The starting design was an antibody Fv, a paired heavy and light variable domain, modelled against a bacterial hydrolase. All structures and outcomes here are computed predictions, and none came from an assay.

Target: MKPNRVIYVDVDDTLIRTAGRKQIPMPASADYVRRMHSEGNQLYCWSRGGSEYARGVCESLGIADCFVAFLPKPDVLLDDRGSDVLDYCEVILPGNASNH

Starting design: VH: EVQLQESGPSLVKPSQTLSLTCSVTGDSDFPPFWSWIRKFPGNKLEYMGYILYSGKTRYHPSLKSRISITRDTSKNQHYLQLSSVTTEDTATYYCANLYQGYWGEGTLVTVSA VL: DIVLTQSPATLSVTPGDSVSLSCRASQSVRNNLHWYQQKSHESPRLLIKYTSELESGIPSRFSGSGSGTDFTLSINSVETEDFGMYFCQQSNNFPTTFGGGTKLEIK

The predicted pose of the binder on its target:
Amino acid sequence: MKPNRVIYVDVDDTLIRTAGRKQIPMPASADYVRRMHSEGNQLYCWSRGGSEYARGVCESLGIADCFVAFLPKPDVLLDDRGSDVLDYCEVILPGNASNH
Amino acid sequence: EVQLQESGPSLVKPSQTLSLTCSVTGDSDFPPFWSWIRKFPGNKLEYMGYILYSGKTRYHPSLKSRISITRDTSKNQHYLQLSSVTTEDTATYYCANLYQGYWGEGTLVTVSA
Amino acid sequence: DIVLTQSPATLSVTPGDSVSLSCRASQSVRNNLHWYQQKSHESPRLLIKYTSELESGIPSRFSGSGSGTDFTLSINSVETEDFGMYFCQQSNNFPTTFGGGTKLEIK
Repeated sequence: MKPNRVIYVDVDDTLIRTAGRKQIPMPASADYVRRMHSEGNQLYCWSRGGSEYARGVCESLGIADCFVAFLPKPDVLLDDRGSDVLDYCEVILPGNASNH
Repeated sequence: EVQLQESGPSLVKPSQTLSLTCSVTGDSDFPPFWSWIRKFPGNKLEYMGYILYSGKTRYHPSLKSRISITRDTSKNQHYLQLSSVTTEDTATYYCANLYQGYWGEGTLVTVSA
Repeated sequence: DIVLTQSPATLSVTPGDSVSLSCRASQSVRNNLHWYQQKSHESPRLLIKYTSELESGIPSRFSGSGSGTDFTLSINSVETEDFGMYFCQQSNNFPTTFGGGTKLEIK
């Protein structure tokens, strides 16, 4: 059966990392994105660099079609949970992407 | 270390096409964005547009009818073409990885009869 | 296009002075404001990204602050290698735009 979760995926230090002047894809994270998409989840990509940056990186990685939308990260979060907003979601570090 | 170098003619006649090459050297594995920027006399900078690693482009609206940015991944090069130039296109042209903040050395292109 | 206005156009100082350079945006660019240094016959060098984040390899005498429409680059105790042009860049809206620059020169 299909899981239908909403998954937010970061760009920097998640889909790509920087070493000096090099920008290096993180294949475990890209594979996670492809797998989650194929399983029927709704994926959103977000970045402090904004929606155009997030889209461009994902286009260049060949995974842009896996995402419903590309978003900036928020400056302000109006939410009744306050700082506990993450209590509702599973948080996965990029190093653990292949285990999920 | 990744390095960017612009090359092409330094003198172009009005109505012709300005053509420049950006050569990327060093260990550049995955550059998501490649940009072209120009600096006019008087130090005004204008962002011209970008090409993604995928080959998709986005151009400054004022240049959209005259600009083409392309790339050759096998040569690690990308190219700028600006058609129908006038003397107002005289500038120093830079290629850059603007999201990482690396710019080439720049090349002055003069448009005159 | 978002207009970035830098002031002053020229700033004449003696090494050891501390200085502040201003960049004002015509509309909010949130914190997507970056600072570059460019010396004569050299490539632009990224100093500060996202308003206040010092780029790797840049001396700690450089700092950035501000938000929205008003931004400042500060240089604490200017050194002789700091003279040159400084410009700001916004990445909040396409097309990316640049300020007109501030020339930092020796008094």

Residues are numbered sequentially along each chain, not by an antibody scheme, and those labelled heavy or light belong to the binder.

The heavy chain made most of the interface. Its CDR-H1 and CDR-H2 lay along a target helix running from Glu52 to Leu61, with heavy Phe30 also reaching the neighbouring strands. CDR-H1, CDR-H3 and the heavy N-terminus met the target's Arg21, Lys22 and Gln23. The light chain touched target loops at Arg48, Gly49, Lys73 and Asp75.

The first candidate was heavy P31I + light N31H + light N92D. Heavy Pro31 had grazed the target's Gln23, light Asn31 had grazed Arg48, and light Asn92 had no lasting contact. Predicted binding was enhanced, and this became the current lead. Light His31 lay against Arg48 and hydrogen-bonded to its backbone, while the other new residues made no lasting contact. Heavy Gln100 and Gly101 gained hydrogen bonds to Arg21, and heavy Phe30 reached Gln23, though heavy Val2 and Asn97 lost their contacts. No single edit could be credited.

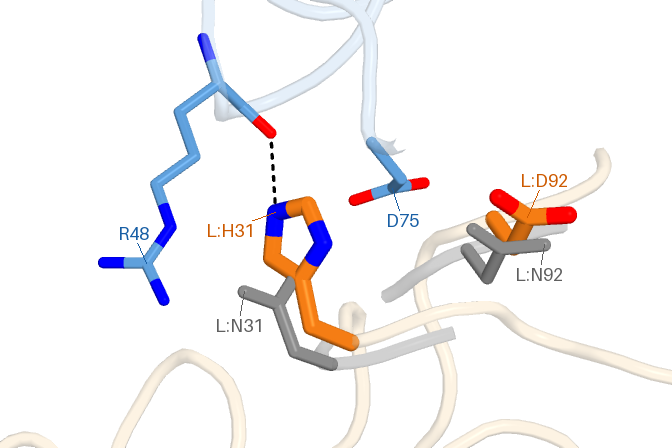
Light N31H + N92D near target Arg48 and Asp75, with old side chains gray, new ones orange and target residues blue. These views use one predicted model apiece and draw its polar contacts as dashes; the text goes by what most predictions agree on, which may be fewer bonds.

Light Y50V replaced a CDR-L2 tyrosine that rested on the target's Gly49. It was predicted to be neutral for binding, and the lead stayed. Valine made no lasting contact, which suggested that the ring had contributed little.

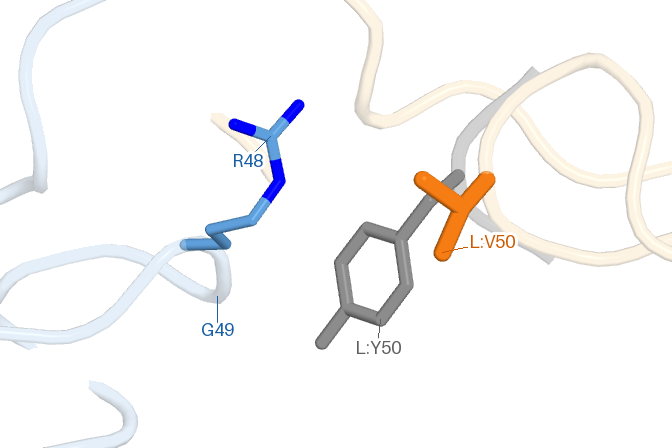
Light Y50V with target Arg48 and Gly49.

Next came heavy F33M + Q100W. Phe33 had covered the target's Tyr53 and Gly56, while Gln100 had touched Gln23 and hydrogen-bonded to the Arg21 backbone. The pair sharply reduced predicted affinity and was dropped. The complex could not be modelled reliably. Methionine may have fitted the helix less well than a flat ring, or tryptophan may have crowded a polar site.

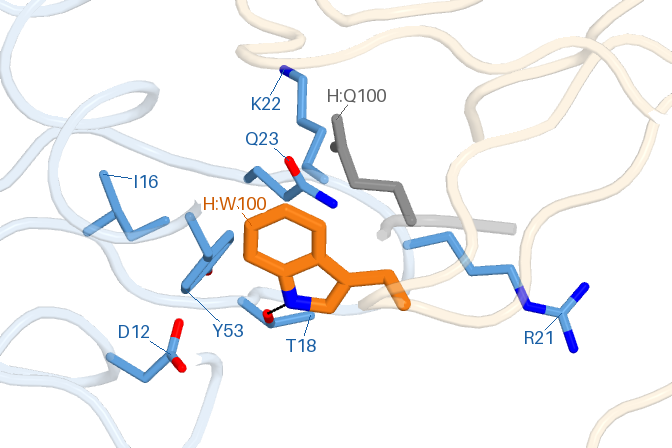
Heavy Q100W with target Asp12, Ile16, Thr18, Arg21, Lys22, Gln23 and Tyr53.

Heavy Y50F removed the hydroxyl from a CDR-H2 tyrosine that lay against the target's Glu52 and hydrogen-bonded to it. Predicted binding was severely impaired, and the lead stood. No dependable pose emerged. Since only the hydroxyl had changed, its bond to the carboxylate was probably important.

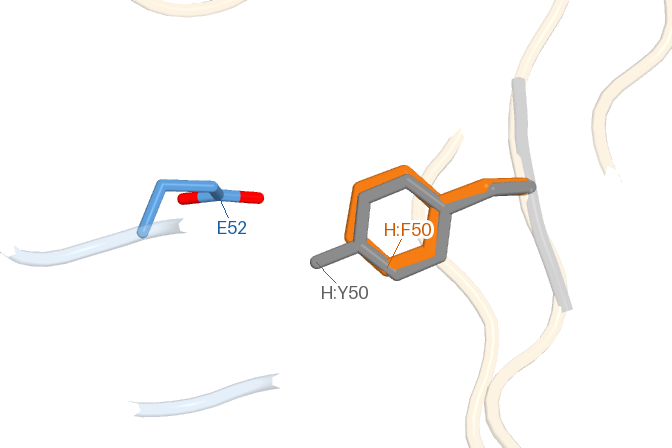
Heavy Y50F near target Glu52, with the variant laid onto the earlier design's pose.

Heavy P32L changed a CDR-H1 proline that touched the target's Val57 and hydrogen-bonded through its backbone to Ser60. It was predicted to be detrimental and was not kept. Leucine still touched Val57, but the Ser60 bond disappeared. Heavy Phe30 lost Ile16 and heavy Gly101 lost Arg21, despite regained contacts from heavy Val2 and light Tyr50. Proline's rigid backbone had likely held the loop in a useful shape.

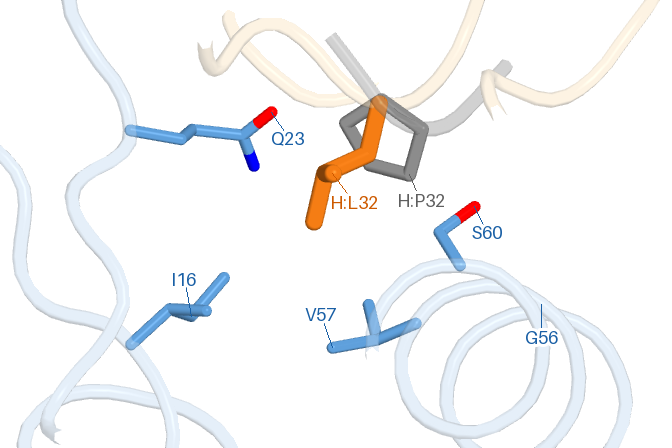
Heavy P32L with target Ile16, Gln23, Gly56, Val57 and Ser60.

Heavy F33I + light R30K altered the ring over the target's Tyr53 and Gly56, together with an arginine salt-bridged to Asp75. Predicted affinity fell steeply, so the lead remained. The binder could not be placed with confidence. Branched isoleucine may have covered the helix poorly, and lysine keeps arginine's charge but not its hydrogen-bonding geometry, so either edit could have been responsible.

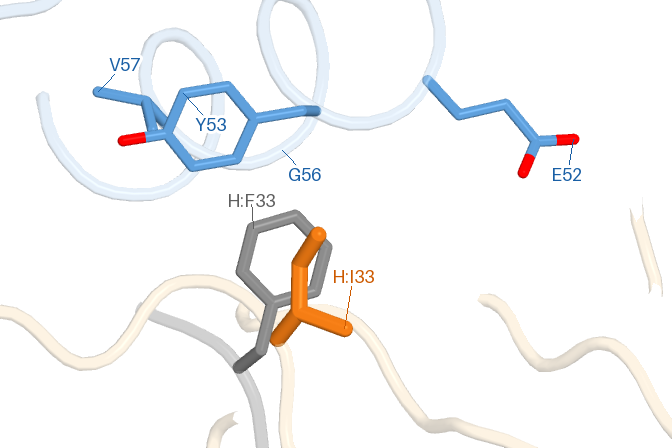
Heavy F33I with target Glu52, Tyr53, Gly56 and Val57.

Light F94K put a positive charge in place of a CDR-L3 phenylalanine that only brushed the target's Glu52. Predicted binding suffered badly, and the edit was discarded. There was no reliable pose, and so faint a contact did not explain the loss. This part of CDR-L3 usually sits against the heavy chain, so the ring may have supported the binding site from within.

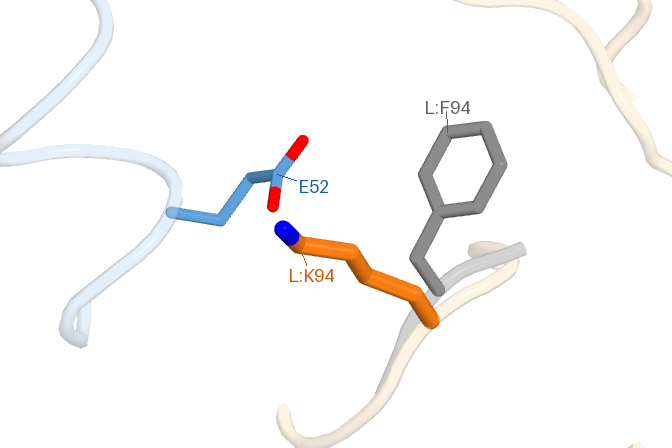
Light F94K near target Glu52, with the variant superimposed on the earlier design's pose.

Light H31N restored the original asparagine, removing the histidine that touched the target's Arg48 and bonded to its backbone. The reversal was predicted to be neutral, and the lead kept histidine. Asparagine merely grazed Asp75, while light Tyr50 regained contact with Arg48. The first candidate's gain therefore probably did not depend on His31, despite its visible new bond.

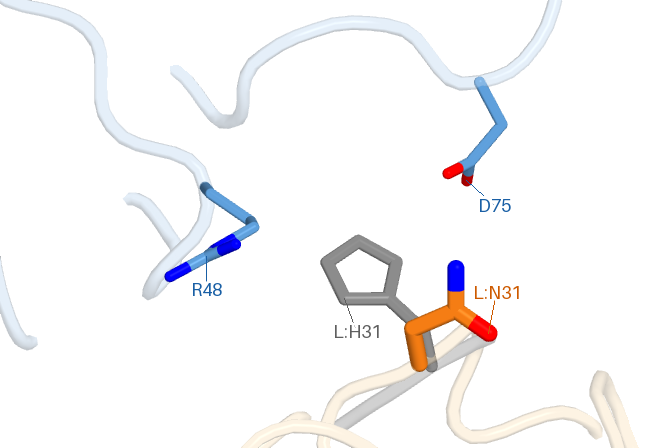
Light H31N with target Arg48 and Asp75.

Heavy Y53L changed a CDR-H2 tyrosine that lay against the target's Ser60 and hydrogen-bonded to it through the backbone. It raised predicted affinity and became the current lead. Leucine kept both interactions, while heavy Asp27 lost its close packing with Lys22 but retained the salt bridge. The contacts did not explain the gain, although a smaller nonpolar side chain may have sat more easily beside the helix end.

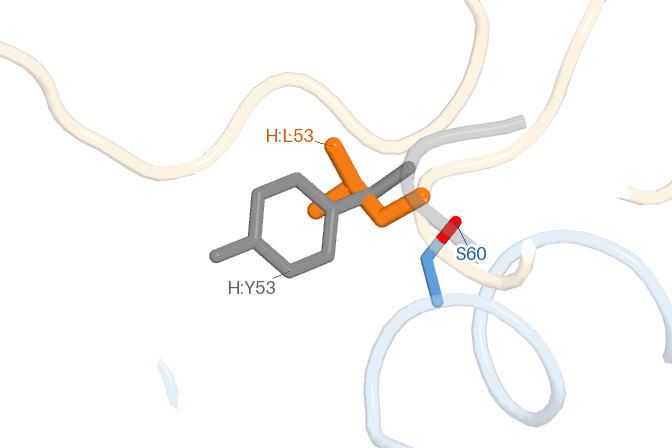
Heavy Y53L with target Ser60.

The next candidate was heavy L52G + heavy Y102V + light E55R. Heavy Leu52 had rested on the target's Gly56 and Glu59. Heavy Tyr102 had lain against Arg21 and bonded to its backbone, and light Glu55 had just reached that arginine. Predicted binding was greatly impaired, and the lead held. No trustworthy complex was obtained. Lost helix coverage, the missing tyrosine and a new positive charge near Arg21 were all plausible causes.

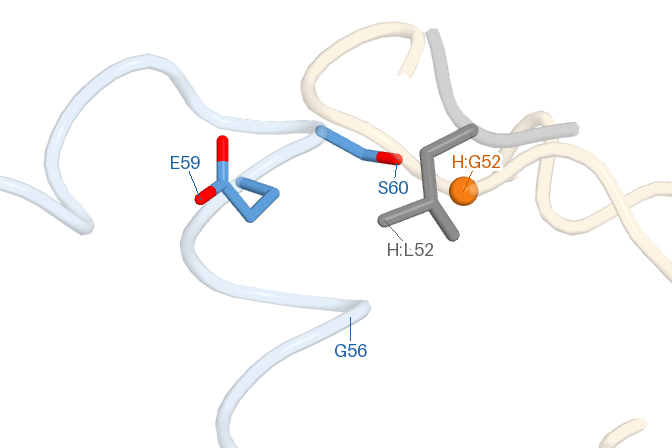
Heavy L52G near target Gly56, Glu59 and Ser60, with the variant laid onto the earlier design's pose.

Heavy D27E + heavy Y102P + light E53P changed the partners of basic target residues. Heavy Asp27 had formed a salt bridge with Lys22, heavy Tyr102 had held Arg21, and light Glu53 had paired with Arg48. The combination was predicted to be highly detrimental and was set aside. Its placement was uncertain. The prolines removed polar groups and may have distorted their loops, but their effects could not be separated from that of lengthening the acid.

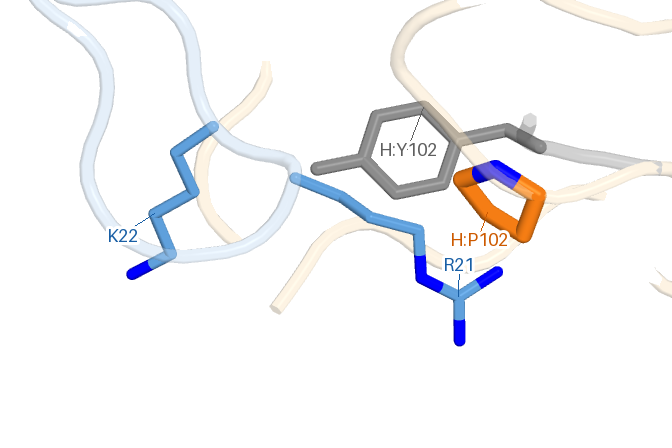
Heavy Y102P near target Arg21 and Lys22, with the variant superimposed on the earlier design's pose.

Heavy F30Y + Y50H changed the phenylalanine nestled among the target's Ile16, Gln23, Pro25, Ser60 and Leu61, and the tyrosine bonded to Glu52. Predicted affinity dropped heavily, leaving the lead in place. The modelling gave no dependable arrangement. A hydroxyl may have been unwelcome in the largely nonpolar pocket, and the shorter histidine may have missed Glu52, which would fit heavy Y50F.

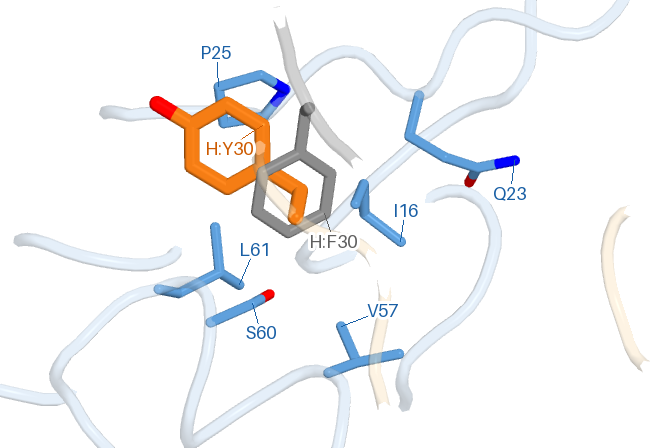
Heavy F30Y with target Ile16, Gln23, Pro25, Val57, Ser60 and Leu61.

Heavy S54D replaced a CDR-H2 serine that, in the current lead, touched and hydrogen-bonded to the target's Glu59. There was no net effect on predicted binding, and serine stayed. Aspartate kept the contact but traded the hydrogen bond for a close approach of like charges. Nearby heavy Lys56, salt-bridged to Glu59, may have softened the repulsion.

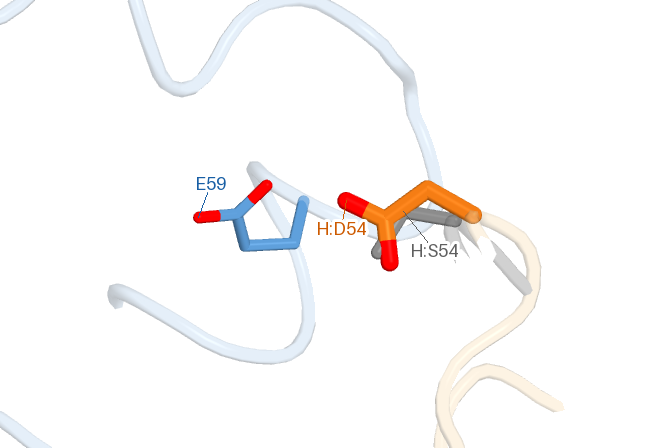
Heavy S54D with target Glu59.

In light N32L + S52D, Asn32 had only skimmed the target's Arg48 and Gly49, and Ser52 had no lasting contact. The pair was predicted to be beneficial and became the current lead. Light Leu32 settled against Gly49, and light His31 recovered its packing and hydrogen bond with Arg48, which had lapsed in the preceding lead. Light Asp52 made no lasting contact. Leucine may have covered the exposed glycine better, but a longer-range attraction between aspartate and Arg48 could not be excluded.

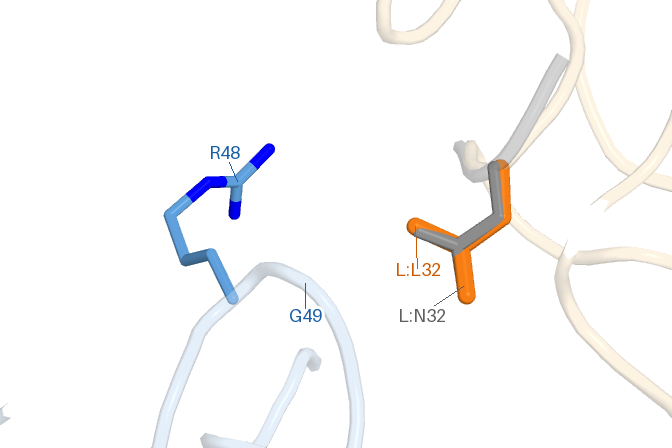
Light N32L with target Arg48 and Gly49.

Heavy F30L changed only the ring lodged among the target's Ile16, Gln23, Pro25, Ser60 and Leu61. It reduced predicted affinity and was not adopted. Leucine kept the last two of these and Gln23, forming a backbone hydrogen bond with the glutamine, but no longer reached Ile16 or Pro25. Heavy Asp29 and Leu53 also lost hydrogen bonds to Gln23 and Ser60, respectively. Leucine was apparently too small to fill the pocket.

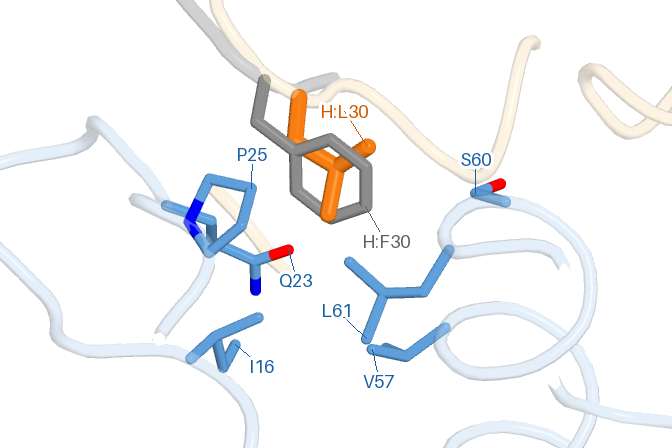
Heavy F30L with target Ile16, Gln23, Pro25, Val57, Ser60 and Leu61.

Heavy F33G + heavy R58Y + light F94S removed the ring over the target's Tyr53 and Gly56, an arginine salt-bridged to Glu52, and the phenylalanine brushing that glutamate. Predicted binding was drastically impaired, and the lead was unchanged. No convincing pose remained. Each edit probably weakened the grip on the same end of the helix, though their shares were unknown.

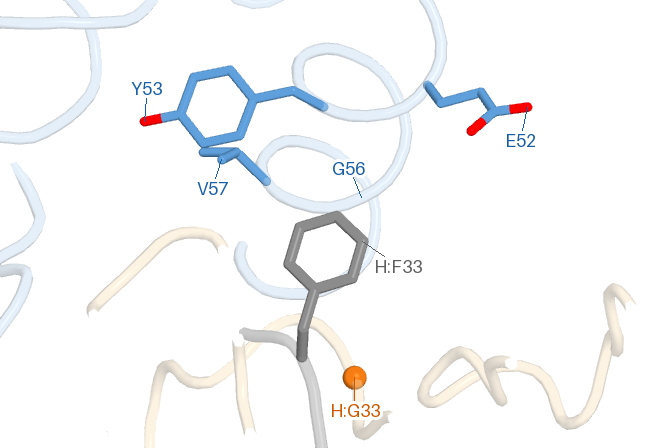
Heavy F33G with target Glu52, Tyr53, Gly56 and Val57.

The best design overall carried heavy P31I + Y53L and light N31H + N32L + S52D + N92D. It was predicted to bind far better than the start, with a confidently modelled interface.

Final design: VH: EVQLQESGPSLVKPSQTLSLTCSVTGDSDFIPFWSWIRKFPGNKLEYMGYILLSGKTRYHPSLKSRISITRDTSKNQHYLQLSSVTTEDTATYYCANLYQGYWGEGTLVTVSA VL: DIVLTQSPATLSVTPGDSVSLSCRASQSVRHLLHWYQQKSHESPRLLIKYTDELESGIPSRFSGSGSGTDFTLSINSVETEDFGMYFCQQSDNFPTTFGGGTKLEIK

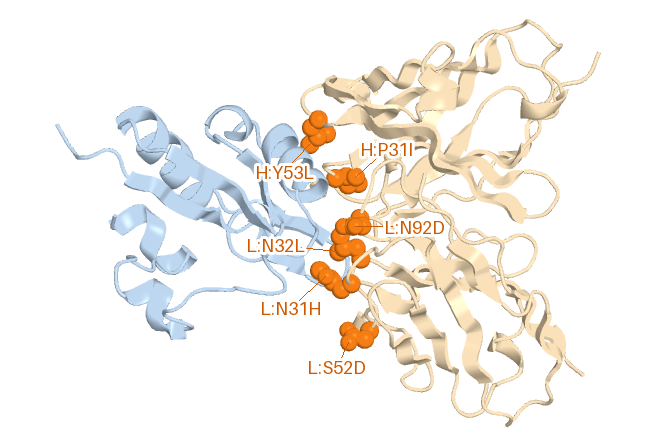
The whole final complex, with the target pale blue, the binder pale orange and side chains that differ from the start as orange spheres.

The predictions favored a close fit along the target's helix. That meant phenylalanine at heavy 30 to reach Ile16 and Pro25, proline at heavy 32 to maintain the Ser60 bond, and tyrosine at heavy 50 to bond with Glu52. Leucine was preferred to tyrosine at heavy 53, and phenylalanine to lysine at light 94 despite little direct contact.

Combined edits gave weaker support for keeping heavy Phe33 and Leu52 over Gly56, heavy Gln100 and Tyr102 at Arg21, and the salt bridges from heavy Arg58, heavy Asp27 and light Arg30. They also favored light Leu32 beside Gly49, together with light Asp52. Light 31, light 50 and heavy 54 tolerated the substitutions tried. The predictions argued against shrinking the nonpolar anchors, replacing the CDR-H1 proline or stripping Glu52 of its polar partners.